Designing a minibinder against a transcriptional regulator

An arginine is the most distinctive residue of this site on the target, a transcriptional regulator. Its long, positively charged side chain projects from a helical stretch that also offers a hydrophobic valine and a polar glutamine, with loops on either side.

The target sequence is: MQETVQKKIISLCGSQSELARRLGKNSQTVSVWFRTQVASTEVLNACRVLDWQVTPHELRPDLYPNLTDGLPQQETAHAHNQP

The starting minibinder, 82 residues long, is: SVRFNAEQKEYLRSLLRFAEHVLEEGEVDADELQGDDVYNALSDDQKEVVEAMLDAVAEFVNEGNREGLEEAIEALREIIGQ

All structures and binding effects here are model predictions, so experiments might show something different.

At the start, the binder's E51 and D55 form salt bridges with that arginine, target R35. Binder F18, V28 and L54 gather around target V32, and binder Y11 hydrogen-bonds to target Q28. Each step makes one or more replacements in the parent, meaning the best design so far. Replacements are always in the binder, and target residues are labelled as such.

Problem 1. D29L, A30I and L33R alter a loop, and L54I alters helix 3. D29 and A30 only graze target A39 and T41. L33 rests on target N26 and Q28, with a backbone hydrogen bond to target T29, while L54 meets target Q28 and V32. What happens?

Solution. The variant is far less likely to bind, by the model, and has no reliable bound structure. Disturbing the leucines beside target Q28 may be responsible, though the replacements cannot be judged separately. The parent stays.

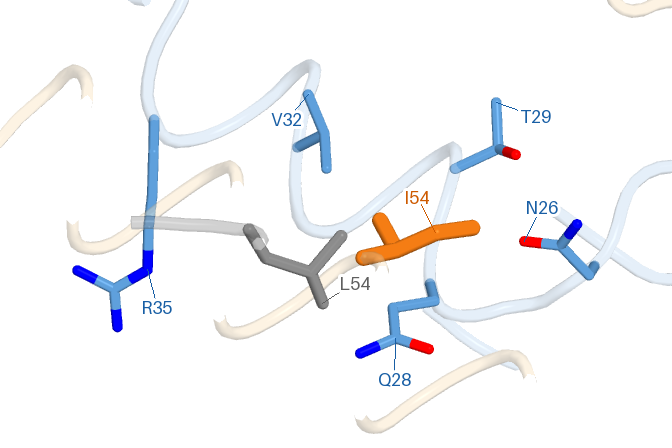
L54I is shown near target Q28, V32 and R35, with the old side chain gray, the new one orange and target residues blue. Only one of the repeated predictions is pictured each time, with dashes for its possible hydrogen bonds; the text counts only contacts that most of the models share.

Problem 2. In helix 2, D36 touches target N26 and hydrogen-bonds to target S27. In helix 3, D55 pairs with target R35, while D45 and E59 make no lasting contact. How do D36E, D45E, D55E and E59A fare?

Solution. Together they are predicted to boost binding, and all enter the parent. E36 keeps the old contacts and adds a hydrogen bond to the backbone of target S27, and E55 retains the salt bridge. V28 and V61 now reach target Q37, while L54 trades target Q28 for target R35. Glutamate's extra reach at the same charge may help, but no replacement earns individual credit.

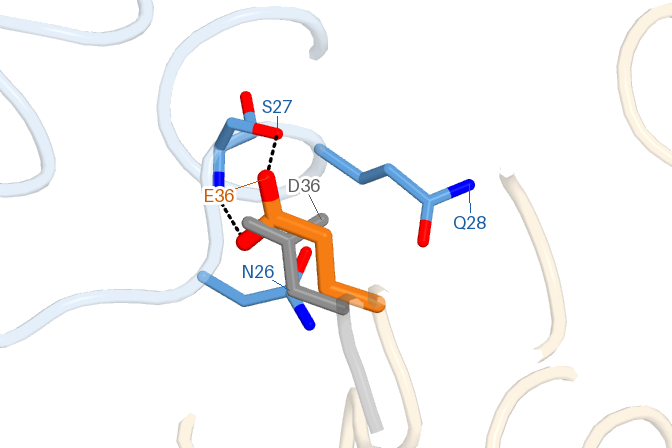
D36E appears beside target N26, S27 and Q28.

Problem 3. Loop residues A30 and L33 lie against target T29 and Q28, respectively. On helix 3, E55 forms a salt bridge with target R35, and A58 nestles against the same arginine. What follows from A30L, L33N, E55Y and A58W?

Solution. The set is expected to reduce affinity sharply and is dropped. No convincing complex emerges. Plausibly, the aromatic rings crowd target R35 just as it loses an acidic partner, although the loop changes could also contribute.

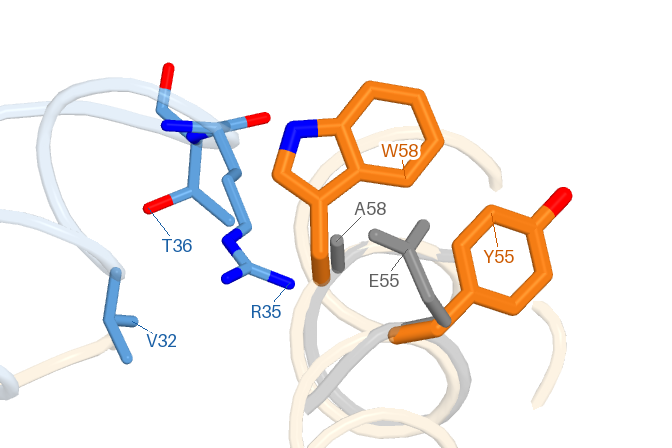
A58W and E55Y are drawn with target V32, R35 and T36.

Problem 4. Y11 in helix 1 hydrogen-bonds to target Q28 and packs around it together with loop residue L33 and Y39 in helix 2. V50 in helix 3 has no stable contact. What do Y11L, L33H, Y39H and V50H do?

Solution. They are predicted to be strongly deleterious, so the parent stands. The binder cannot be placed with confidence, perhaps because so much of the surface cradling target Q28 changes at once, including the hydroxyl of Y11.

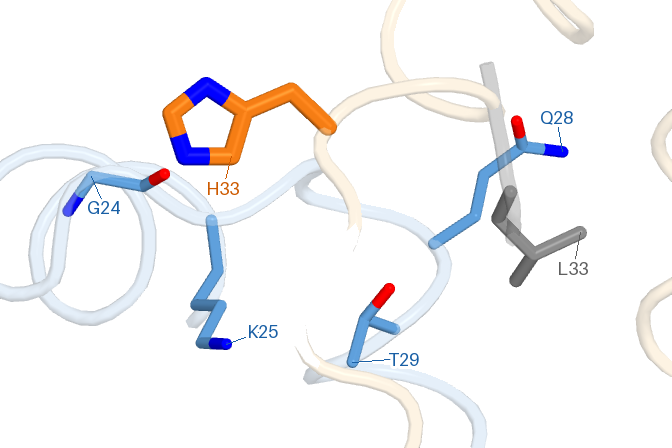
L33H is seen with target K25, Q28 and T29.

Problem 5. E71R reverses a charge on helix 4, where E71 has no lasting target contact. Does it matter?

Solution. The replacement is predicted to be neutral and is not kept. R71 also stays off the target, which probably explains the result. Elsewhere, L33 gains a backbone hydrogen bond to target N26, and V28 loses touch with target Q37.

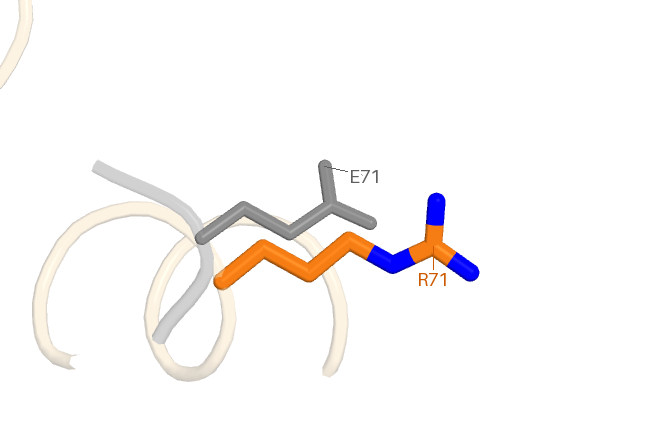
E71R is shown with no target residue close enough to draw.

Problem 6. This step combines E27V, A30I, E36A and L54K. In the loop, E27 hydrogen-bonds to target S40 and A30 touches target T29. E36 hydrogen-bonds to target S27, and L54 lies against target V32 and R35. How does binding respond?

Solution. By the model, binding becomes much less likely, with no dependable pose, and the variant is discarded. Valine and alanine cannot make the glutamates' side-chain hydrogen bonds, and lysine may be unwelcome between a hydrophobic valine and a positive arginine.

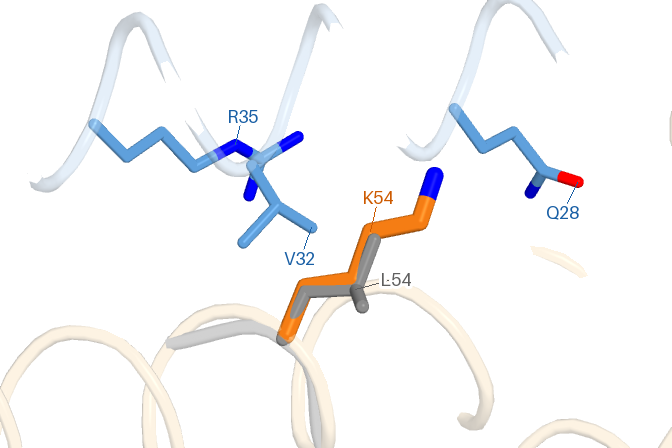
L54K is drawn near target Q28, V32 and R35.

Problem 7. V50 in helix 3 makes no consistent contact with the target. What does the larger ring of V50F bring?

Solution. Affinity is expected to stay about the same, and valine remains. F50 just brushes target Q28, presumably too lightly to matter. E27 gains a hydrogen bond to the backbone of target S40 and A30 meets target V32, without a net predicted benefit.

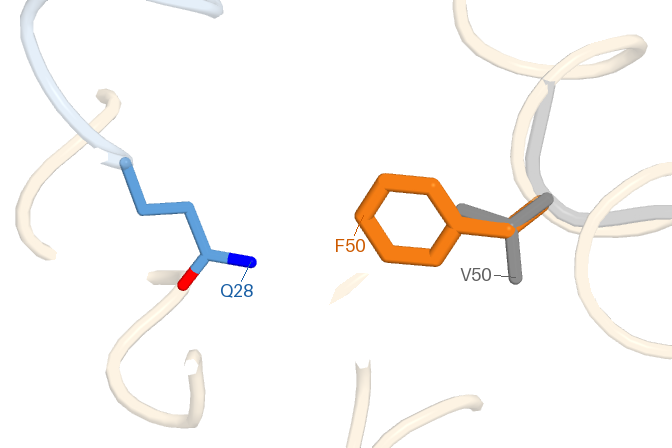
V50F appears with target Q28.

Problem 8. F18 in helix 1 covers target V32, and E36 engages target N26 and S27. On helix 3, V61 rests on target T36 and Q37, and N62 hydrogen-bonds to the backbone of target R35. What comes of F18N, E36N, V61A and N62S?

Solution. The combination is predicted to diminish binding greatly and is set aside. The model finds no trustworthy arrangement. Shorter side chains probably give up packing and hydrogen bonds across the site, though their individual costs are unknown.

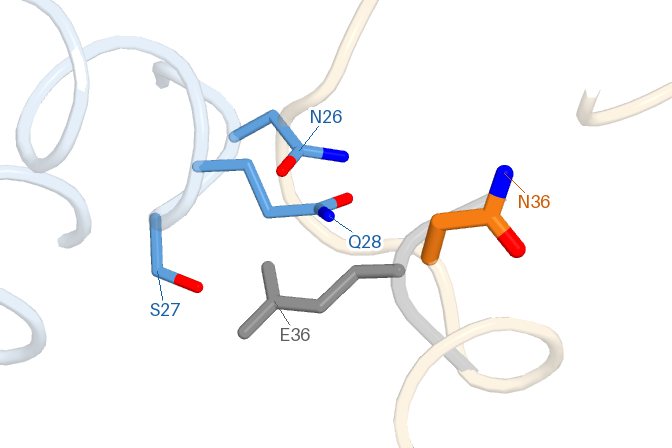
E36N is shown beside target N26, S27 and Q28.

Problem 9. In the loop, E27 hydrogen-bonds to target S40 and D31 forms a salt bridge with target K25. On helix 3, A58 touches target R35, while V57 has no regular partner. How do E27V, D31N, V57I and A58L perform?

Solution. A large drop in affinity is expected, and the parent is retained. With no reliable complex to inspect, possible causes include removing the loop's acidic groups and crowding target R35 with leucine.

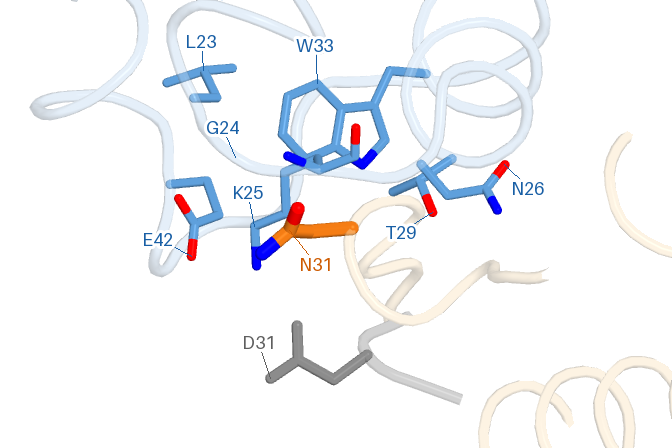
D31N is drawn among target residues including K25, T29, W33 and E42.

Problem 10. E36 hydrogen-bonds to target S27, and E51 in helix 3 pairs with target R35. What is the effect of E36K with E51K?

Solution. The pair is predicted to be severely deleterious and is not adopted. No clear binding mode survives. Lysine at position 51 would turn attraction to target R35 into repulsion, and at position 36 its side chain cannot accept hydrogen bonds. Either or both could explain the loss.

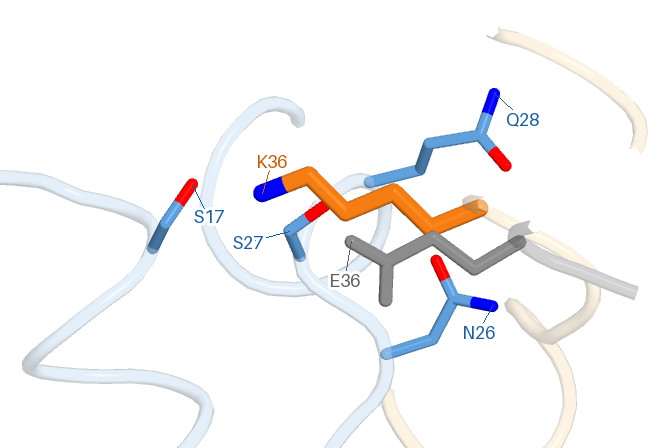
E36K appears with target S17, N26, S27 and Q28.

Problem 11. Loop residue E32 has no persistent target contact in this parent. What does E32L do?

Solution. It is expected to enhance affinity and is carried forward. L32 makes no lasting contact either, but A30 now meets target V32, while D31 leans on target K25 and hydrogen-bonds to target T29. The benefit seems indirect, perhaps arising from a loop shape that presents these neighbours better.

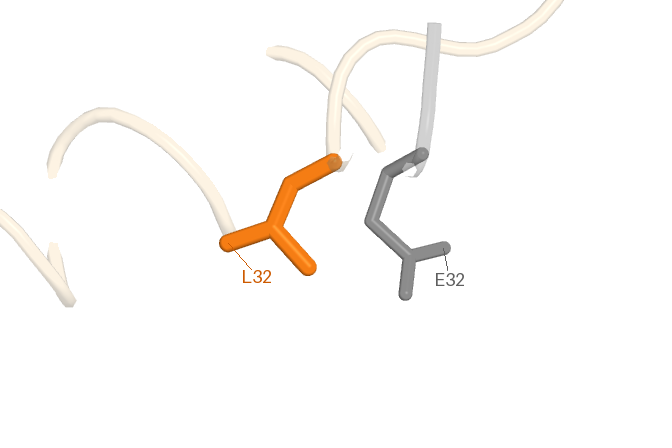
E32L is pictured without target residues, as none is near enough.

Problem 12. The ring of F18 lies on target V32. What happens with F18V, which is still hydrophobic but smaller?

Solution. This variant is less likely to bind, by the model, so phenylalanine stays. V18 no longer holds contact with the target. Packing is also lost between D31 and target K25 and between V61 and target T36, though E51, L54 and V57 gain it with target R35, V32 and T36, respectively. Valine appears too short to do the ring's job.

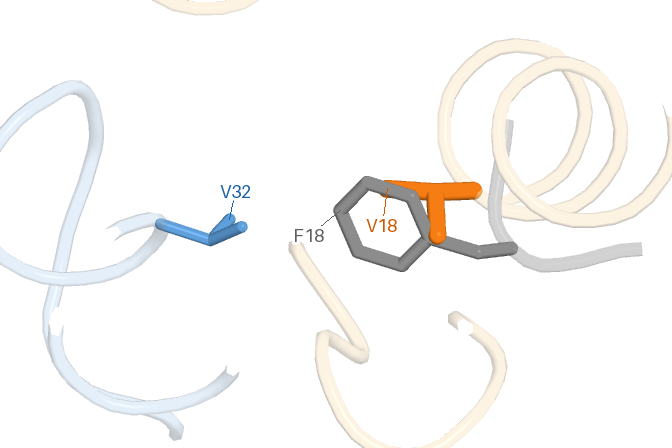
F18V is shown with target V32.

Problem 13. Q8 in helix 1 has no stable contact, and loop residue L33 now only skims target N26, Q28 and V32. How do Q8E and L33I fare?

Solution. They are predicted to be beneficial, and both join the parent. E8 stays off the target and I33 skims the same residues, so the contacts do not explain the gain.

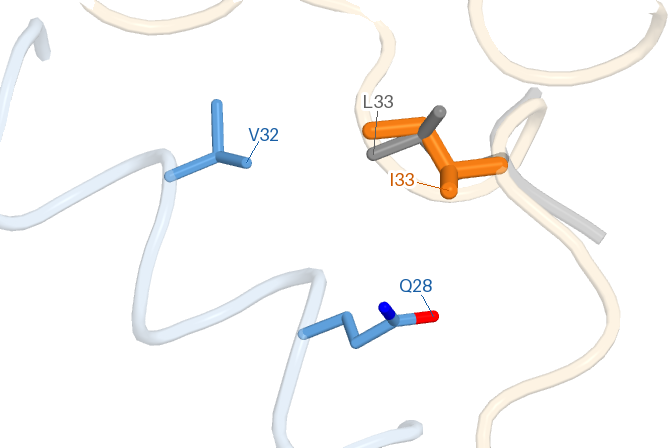
L33I is seen near target Q28 and V32.

Problem 14. Y39 in helix 2 leans against target Q28. What results from exchanging one ring for another with Y39H?

Solution. Histidine is predicted to diminish binding, and tyrosine is kept. H39 loses the contact and the binder shifts, undoing the packing of Y11, E36 and L54 on target Q28, S27 and R35, respectively. The larger ring may help hold the binder's orientation.

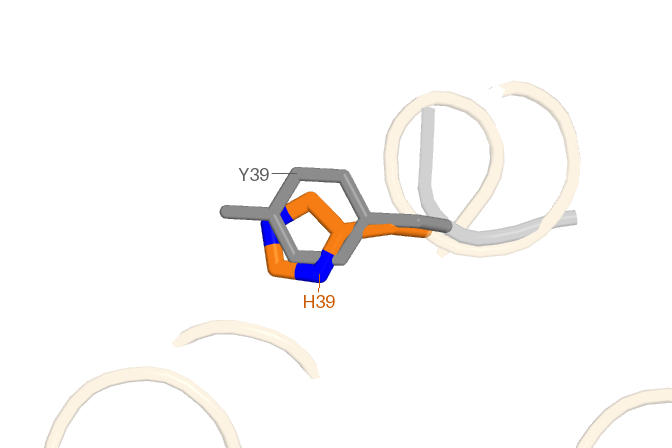
Y39H is displayed with no target residue within drawing range.

Problem 15. L69 in helix 4 has no regular target contact. What does L69F change?

Solution. The model finds the variant about as likely to bind, and the parent stays. F69 makes no lasting contact either, suggesting that the extra bulk is tolerated but offers the interface nothing.

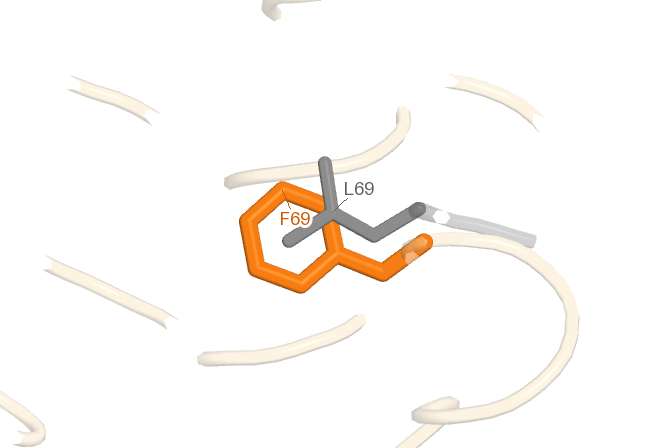
L69F is shown with no target residue nearby.

Problem 16. V28 in the loop and V61 on helix 3 both touch target T36 and Q37, and N62 hydrogen-bonds to the backbone of target R35. D31 pairs with target K25 and hydrogen-bonds to target T29, but sits near the like charge of target E42. What about V28Q, D31Y, V61Q and N62L?

Solution. These are expected to reduce affinity greatly and are rejected. Q28 of the binder hydrogen-bonds to target T36 and the backbone of target Q37, and Q61 still touches the latter. However, Y31 has no steady partner, L62 only grazes target Q37, and A30 leaves target T29 and V32. The gains, including a salt bridge from E27 to target R60, apparently cannot repay these losses.

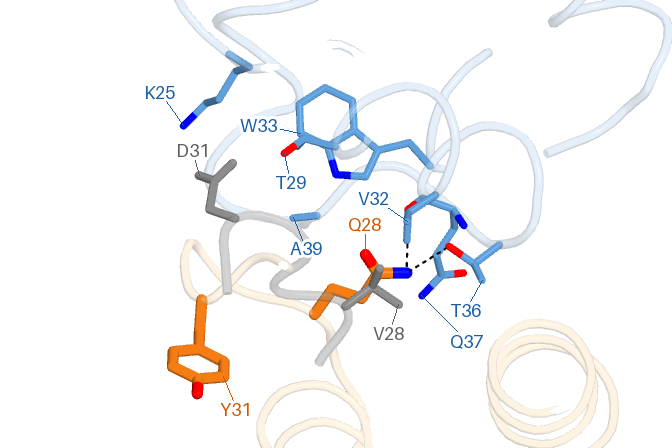
V28Q and D31Y are drawn with target residues including K25, T29, T36 and Q37.

Problem 17. G26 and L42 lie in loops, M53 in helix 3 and E71 in helix 4, all without stable target contacts. What follows from G26L, L42M, M53A and E71R?

Solution. The variant is more likely to bind, by the model, and becomes the parent. Of the new residues, only L26 reaches the target, brushing its Q37, and E27 loses a hydrogen bond to the backbone of target S40. These contacts hardly explain the gain. E71R alone is predicted to be neutral in an earlier parent, which hints that the others contribute.

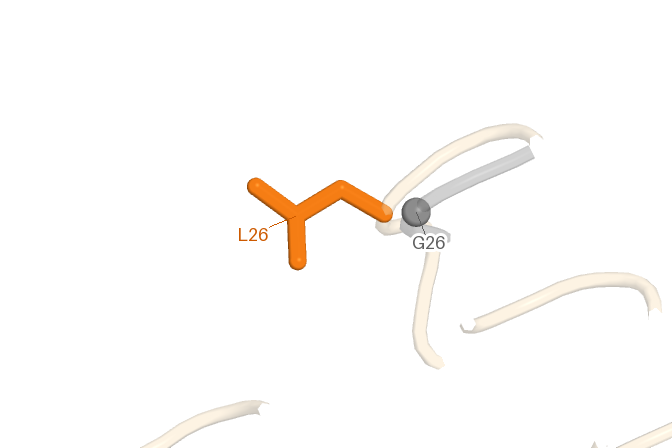
G26L appears with no target residue close enough to include.

Problem 18. Y11 hydrogen-bonds to target Q28, against which E36 now also rests. F18 covers target V32, and L26 grazes target Q37. How do Y11P, F18L, L26I and E36K turn out?

Solution. They are predicted to diminish binding sharply and are not kept. The binder adopts a different pose, in which none of the new residues holds a target contact. Proline may distort helix 1, compounding the loss of its aromatic contacts and the charge reversal at position 36.

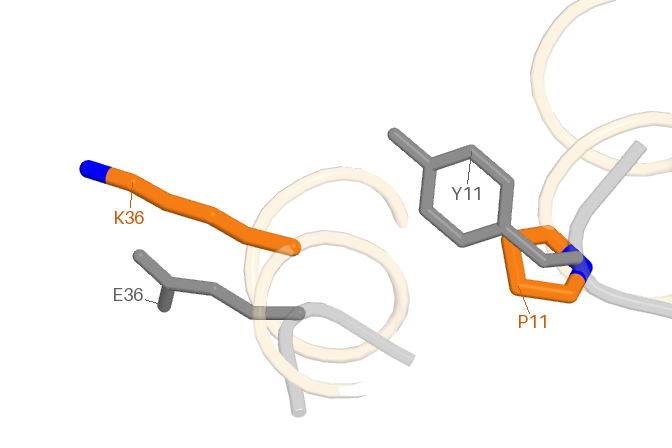
E36K and Y11P are shown with no target residue near enough to draw.

The best design comes from step 17 and is far more likely to bind than the start, by the model. It carries Q8E, G26L, E32L, L33I, D36E, L42M, D45E, M53A, D55E, E59A and E71R, and its interface is predicted with confidence.

Its sequence is: SVRFNAEEKEYLRSLLRFAEHVLEELEVDADLIQGEDVYNAMSDEQKEVVEAALEAVAAFVNEGNREGLERAIEALREIIGQ

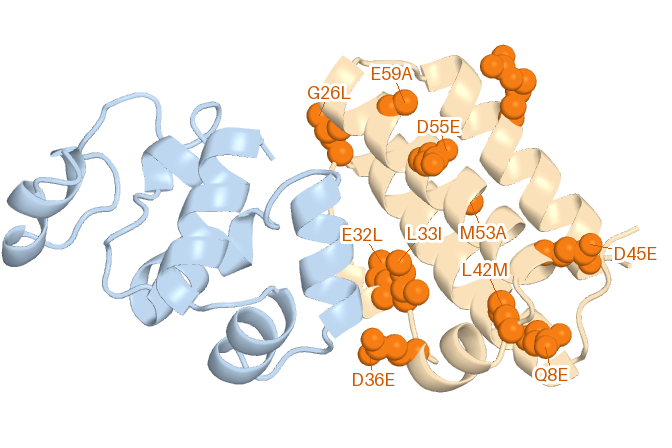
The whole final complex shows the target in pale blue and the binder in pale orange, with side chains that differ from the start as orange spheres.

The predictions favor aromatic side chains facing the target's helix: F18 on target V32, and Y11 hydrogen-bonding to target Q28, with I33 and E36 packed alongside. Tyrosine is also preferred to histidine at position 39, although it is not among the final steady contacts. Around target R35, they favor an acid at position 51 for the salt bridge, a small residue at 58, and N62 to bond with the backbone. Hydrophobic V28 and V61 cover target T36 and Q37.

In the binder's loop, the favored arrangement has E27 bonded to target S40, a compact A30 against target T29 and V32, and an acidic D31 paired with target K25, apparently helped by leucine at 32. Many of these preferences rest on grouped replacements, and only those at 18, 32 and 39 are isolated. The predictions argue against shrinking the rings at 18 and 39 and, more tentatively, against placing lysine at 36, 51 or 54, crowding target R35, or removing the acids at 27 and 31.